# Mutating a minibinder against a DUF86 domain-containing protein

Our target is a DUF86 domain-containing protein from Pseudomonadota.

Target sequence: MLKAALADWSALPACERQPEVVESDAQRLRLLDQILFRFLKLQDAVGERLIPATLEVLAEPIETMAMRDRLNRLEKLGFLEADTWLTWRALCNRITHEYPDHPEARWAVWEATVAAADAMLALLAHWRAQLPPSAAKSVTPC

Starting binder: SREEREYRELRRDHERLRRRFERERRRIRRGPLPPPRYVEHVEEGWRLVEAAEEIFREYERSGEMTPEFRRRFRRLYLRDLLFALLIEFLGVD

Modelled complex:
Amino acid sequence: MLKAALADWSALPACERQPEVVESDAQRLRLLDQILFRFLKLQDAVGERLIPATLEVLAEPIETMAMRDRLNRLEKLGFLEADTWLTWRALCNRITHEYPDHPEARWAVWEATVAAADAMLALLAHWRAQLPPSAAKSVTPC
Amino acid sequence: SREEREYRELRRDHERLRRRFERERRRIRRGPLPPPRYVEHVEEGWRLVEAAEEIFREYERSGEMTPEFRRRFRRLYLRDLLFALLIEFLGVD
């Protein structure tokens, strides 16, 4: 689970979250690889499933909307910041298509991904709060 | 027909979500006992999936893909999708 992996990462002392320490430690590398993989899956699920499903519930004409229009509409409605989302998508593209060969560039990707993953989990929790109250049967208060 | 195609698409999306919650329920029964909040979330998600099944049965009885049916299903699907994502990535709460 992504939250657990991020908690394990943040529990490491700052001196142990350094390139030469991490890249020589298979266990820490596996933790980072898990975070990268889960971040990619979360970004894909939000972009391909959650965003369209949300716009459909809000009765938006998604079939006539380019991605930027969809993001701008959701931003206006308080769900996300469009530029932040696009930054996360660009990071995903780097991970999957342009992953750096050099240790220093690779480390920058890992640091950016850890930060982005934390922010995207907060976004997912925020998304729930922004939706209209569930149509589920309510219990009368008394 | 177009209505039939839309029904099949919605039904497929529902079946994928149902299978996901079914797997999670089986894991809870077979594996180490998870935190109680996780069990509660998975059981709540299963109840939501069962409620969606009732909506499908209503459509099958009526034969109509009404705007009201589409709206009810989309709200339920979104809720179930978001709930499943919260469990998968955040865990309990």

Every structure and outcome here comes from computation, and none from measurement.

1. We begin with L81M and L86Y, in the binder's third helix. L81 rests against the target's R49 and L50, and L86 against its L124 and R128. The pair leaves us with a much weaker predicted binder. The model finds no reliable placement for it. Perhaps a bulky, polar tyrosine fits poorly where leucine sat, though methionine may share the blame. We keep the starting design.

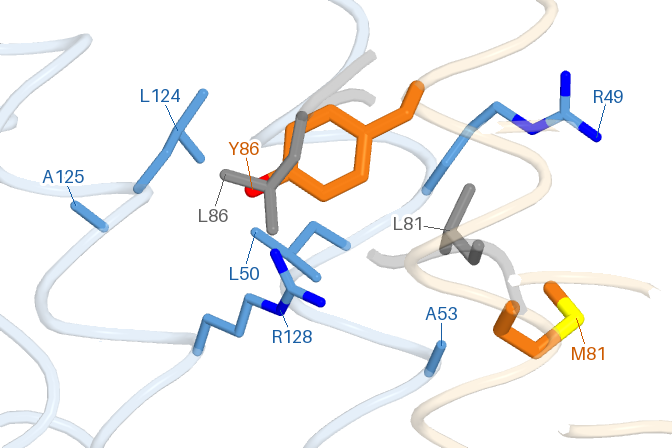
L81M and L86Y near target R49, L50, L124 and R128, with old side chains gray, new ones orange and target residues blue. The close-ups each come from a single predicted structure, whose polar contacts are dashed; the text goes by what most predictions agree on, which may be fewer bonds.

2. Next come R79F and L81T, on the same helix. R79 hydrogen-bonds to target S134, and L81 lies on target R49 and L50. Here, predicted binding goes down. The binder shifts, F79 settles on target L131, and T81 keeps leucine's partners. The lost hydrogen bond or threonine's smaller nonpolar surface could be responsible, and we drop both mutations.

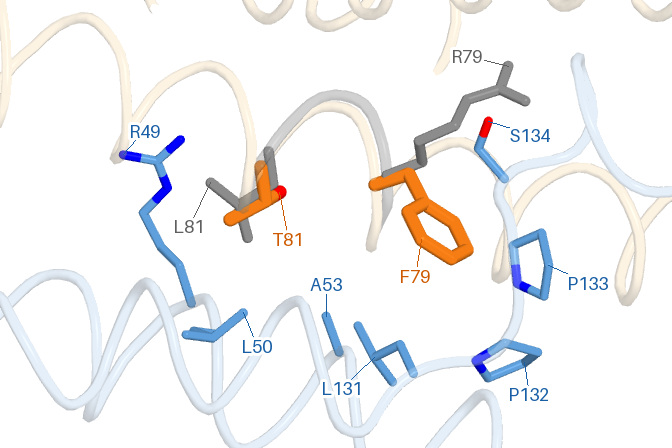
R79F and L81T near target R49, L50, L131 and S134.

3. Now the binder is changed by L78K and F89Y. L78 nestles among target A53, T54, V57 and L131. F89 touches target L2, K41 and L42, and forms backbone hydrogen bonds with L2 and K3. What follows is severe impairment of predicted binding, with no trustworthy pose. Both mutations bring polar groups into largely nonpolar surroundings, where shedding water is probably costly.

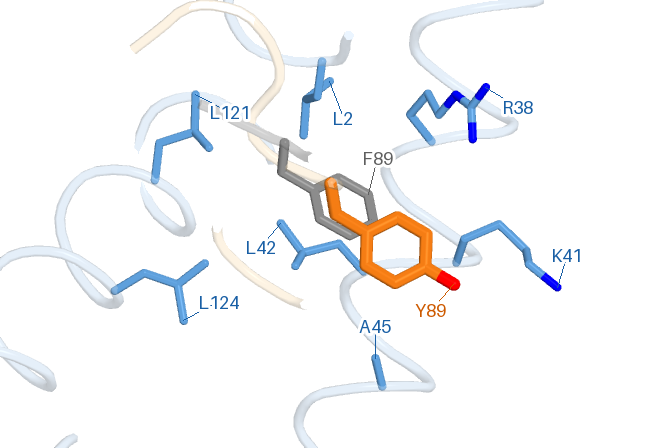
F89Y among target L2, R38, K41 and L42.

4. This variant carries F89W and L90M. Beside the F89 ring, binder L90 meets target K3 and L121. These mutations leave the binder far weaker in the prediction, and its position becomes uncertain. If tyrosine and tryptophan are both at fault, the site may fit phenylalanine closely, but neither is tested alone.

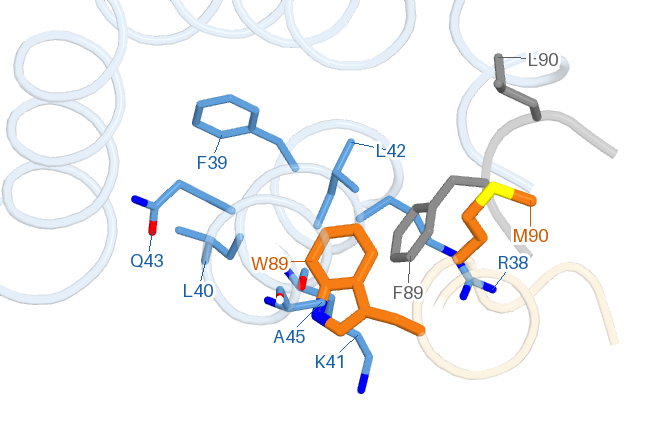
F89W and L90M, laid onto the earlier pose, near target R38, K41, L42 and A45.

5. Take L82W with I87L. L82 sits among target L50, L124, W127 and R128, while I87 only grazes target M1. For this pair, modelled binding falls sharply. No dependable complex emerges. Swapping leucine for isoleucine at the margin is mild, so the likelier trouble is a large indole crowding a leucine-sized space.

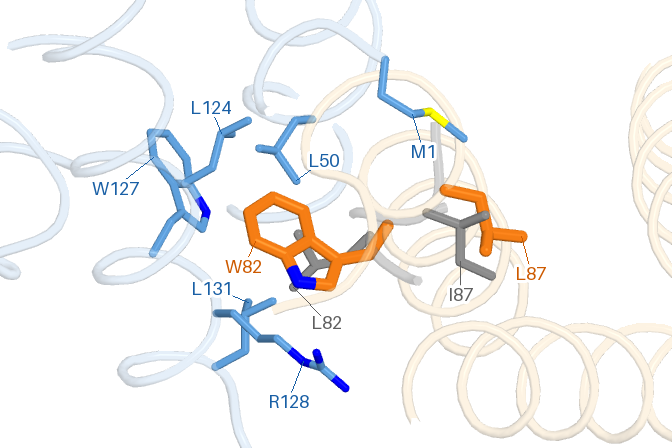
L82W and I87L with target M1, L50, L124, W127 and R128.

6. We change the binder by R74M and L90A. R74 forms a salt bridge with target E56, and L90 leans on target K3 and L121. The predicted result is a large loss of binding, and the model cannot settle on a placement. Methionine gives up the charge and alanine most of the side chain, so either could matter. The starting design is still the running best.

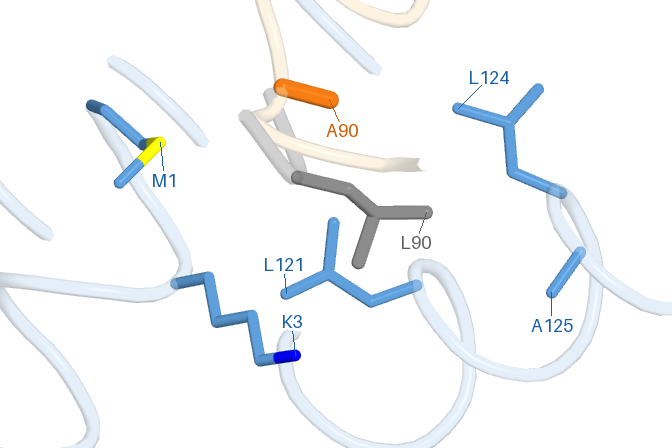
L90A, laid onto the earlier pose, near target K3 and L121.

7. Now consider R20E and L90E. R20, in the first helix, has no consistent partner on the target, while L90 touches target K3 and L121. Together they give a much stronger predicted binder, which becomes the running best. E90 stays against K3 and leaves L121. The pose shifts, bringing binder L82 onto target L131 and binder F83 onto target R128, though also binder R16 near the like-charged target R49. E20 makes no lasting contact here. Glutamate plausibly suits the neighbouring lysine, and a less positive binder may suit this basic surface, but we cannot divide the credit.

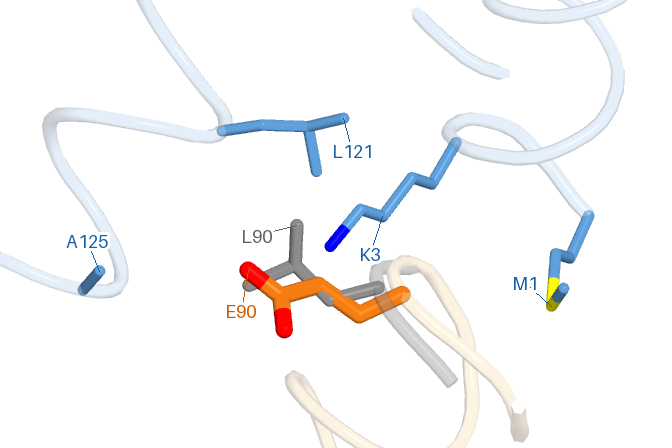
L90E near target M1, K3, L121 and A125.

8. On that new background come R75M and R79T. R75 touches target V57, while R79 lies against target S134 and now hydrogen-bonds to the backbone of target P132. With these, expected binding declines. M75 keeps V57 and adds target P132 and A135, but T79 merely brushes A135. Threonine seems too short to hold this loop as arginine does. Neither mutation is kept.

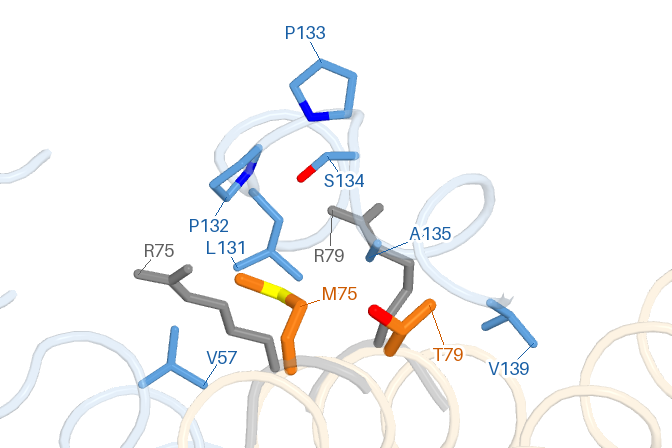
R75M and R79T near target V57, P132, S134 and A135.

9. The binder next receives L81M and L82D. L81 covers target R49 and L50, and L82 contacts target L50, W127, R128 and L131. What follows is a steep drop in computed binding, without a credible pose. Burying aspartate in a greasy patch is the natural suspect, although L81M has now appeared in two poor variants.

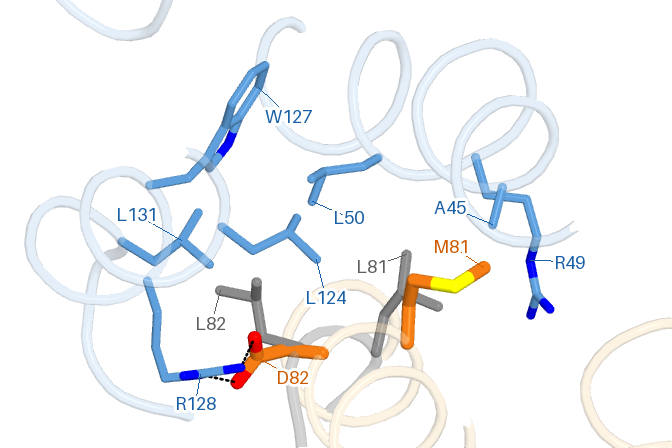
L81M and L82D near target R49, L50, W127 and R128.

10. Here we have E9R and R74A. E9, in the first helix, makes no regular target contact, and R74 has its salt bridge to target E56. The mutations leave the binder stronger in the prediction, and both join the running best. A74 fits against target E56 and V57, while binder R70 takes over the salt bridge. The gain comes despite binder E6 approaching the like charges of target E56 and E63, and binder L82 losing target W127 and L131. A replacement partner for E56 may be what makes R74 dispensable, though E9R could also contribute.

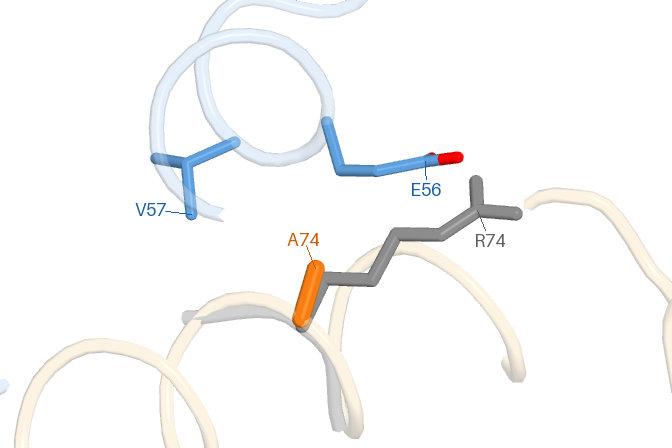
R74A beside target E56 and V57.

11. Next are L33P, in a binder loop, and I55V, in the second helix. Neither original residue steadily touches the target. Predicted binding stays about where it is. The new residues also stay clear of the interface, which probably explains the tolerance. We do not carry them forward.

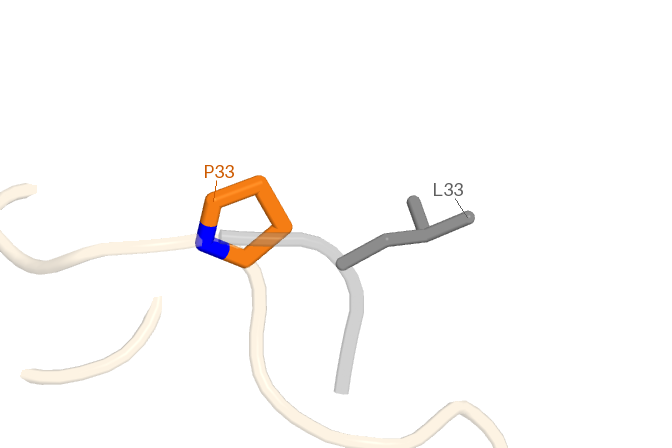
L33P, with no target residue close enough to draw.

12. We alter the binder with E44R and G91D. E44, in the second helix, lacks a stable target contact, and G91, in the tail, just reaches target M1. The consequence for predicted binding is heavy impairment, with no convincing placement. Reversing a charge could disturb the binder's helices, or the tail may need glycine's flexibility.

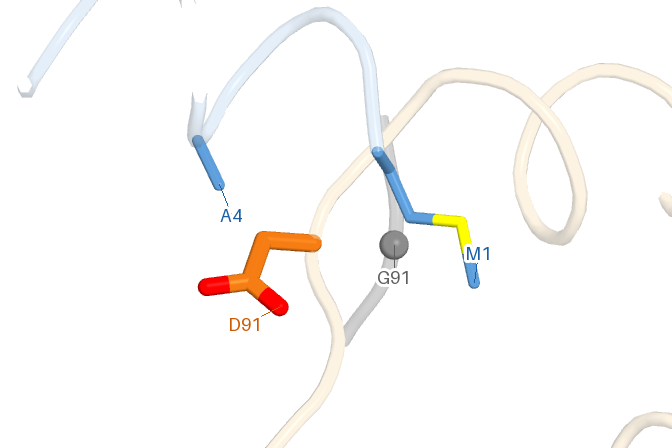
G91D near target M1 and A4.

13. This variant pairs E44R with E3D, in the first helix. Neither glutamate has a regular target partner. The pair leaves a far weaker binder in the model, again with an unreliable pose. Direct contacts do not explain this, but E3D is conservative, so suspicion falls on E44R.

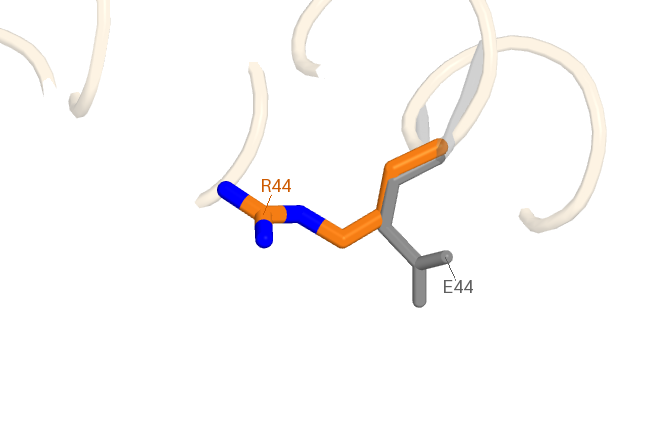
E44R, laid onto the earlier pose, with no target residue close enough to draw.

14. Now E44R comes with I55V, both at second-helix positions without sustained target contact. Computed binding goes far down, and the binder cannot be placed with confidence. Since I55V is tolerated alongside L33P, E44R is the likely cause. Added positive charge might disfavor the fold or the approach to a basic surface.

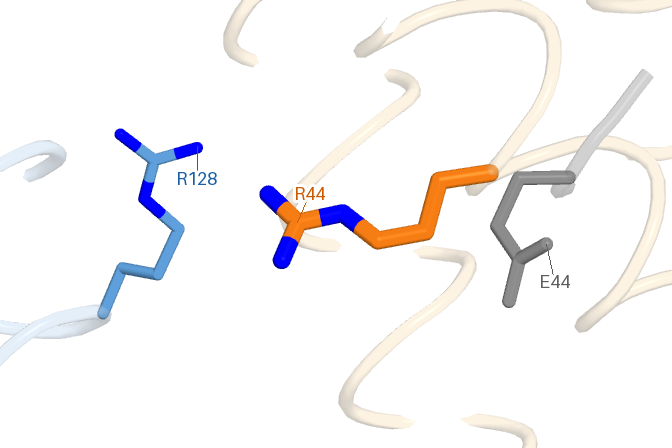
E44R with target R128.

15. The binder is changed by Y38F and G91D. Y38, in the second helix, has no persistent target contact, and G91 skims target M1. A large predicted loss follows. D91 still skims M1, and binder E88 even gains a salt bridge to target K41, so the contacts offer little explanation. G91D recurs from variant 12, hinting that glycine matters, but Y38F is not cleared.

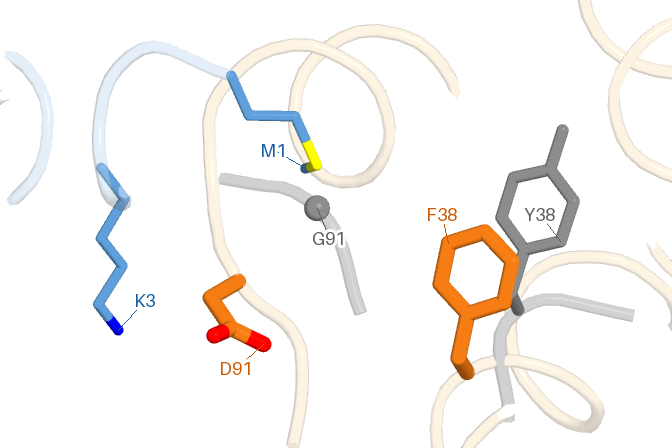
G91D and Y38F, with target M1 and K3.

16. Consider R2E and R79T. R2, in the first helix, forms a salt bridge with target E63, and R79 hydrogen-bonds to target S134. These leave a much weaker predicted binder. Neither new residue keeps a steady contact, and the pose shifts, parting binder R16 from target R49. Losing two polar anchors together plausibly accounts for the drop.

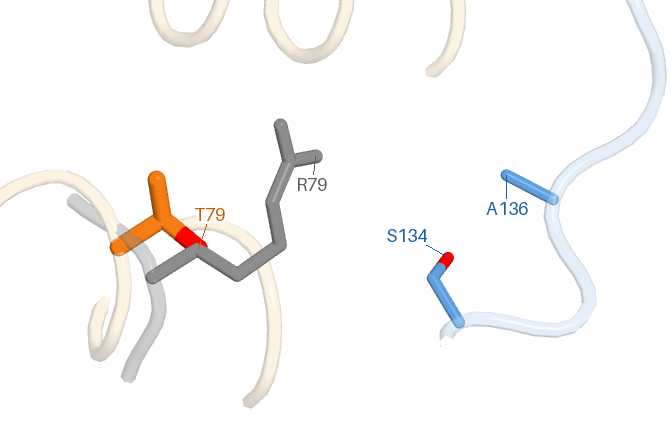
R79T near target S134 and A136.

The overall best is variant 10, which carries E9R, R20E, R74A and L90E. It is confidently placed on the target and predicted to bind far better than the starting design.

Final binder: SREEREYRRLRRDHERLRREFERERRRIRRGPLPPPRYVEHVEEGWRLVEAAEEIFREYERSGEMTPEFRRRFARLYLRDLLFALLIEFEGVD

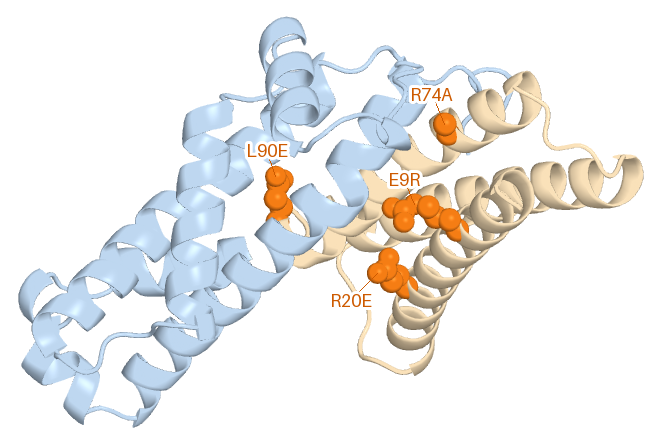
The final complex, with the target pale blue, the binder pale orange and the side chains that differ from the start as orange spheres.

So what does this target want? The predictions favor a nonpolar stripe along the binder's third helix. L78, L81, L82 and L85 cover the patch around target L50, A53, V57 and L124. Binder F89 sets its ring against target L2, K41 and L42, and pairs its backbone with the target's N-terminus.

Around that stripe, they favor complementary polar residues: binder R2 for target E63, R70 for target E56, R79 for the loop at target S134, and E90 beside target K3. In the final complex, binder E20 also bridges to target R49. A small alanine serves at binder position 74 when R70 supplies the charge.

They disfavor variants that put charged, polar or bulkier side chains into the stripe, or that replace R79. They also argue for keeping binder E44 and G91, which have little or no direct contact with the target. Because the mutations all come in pairs, each of these single-position lessons remains an inference.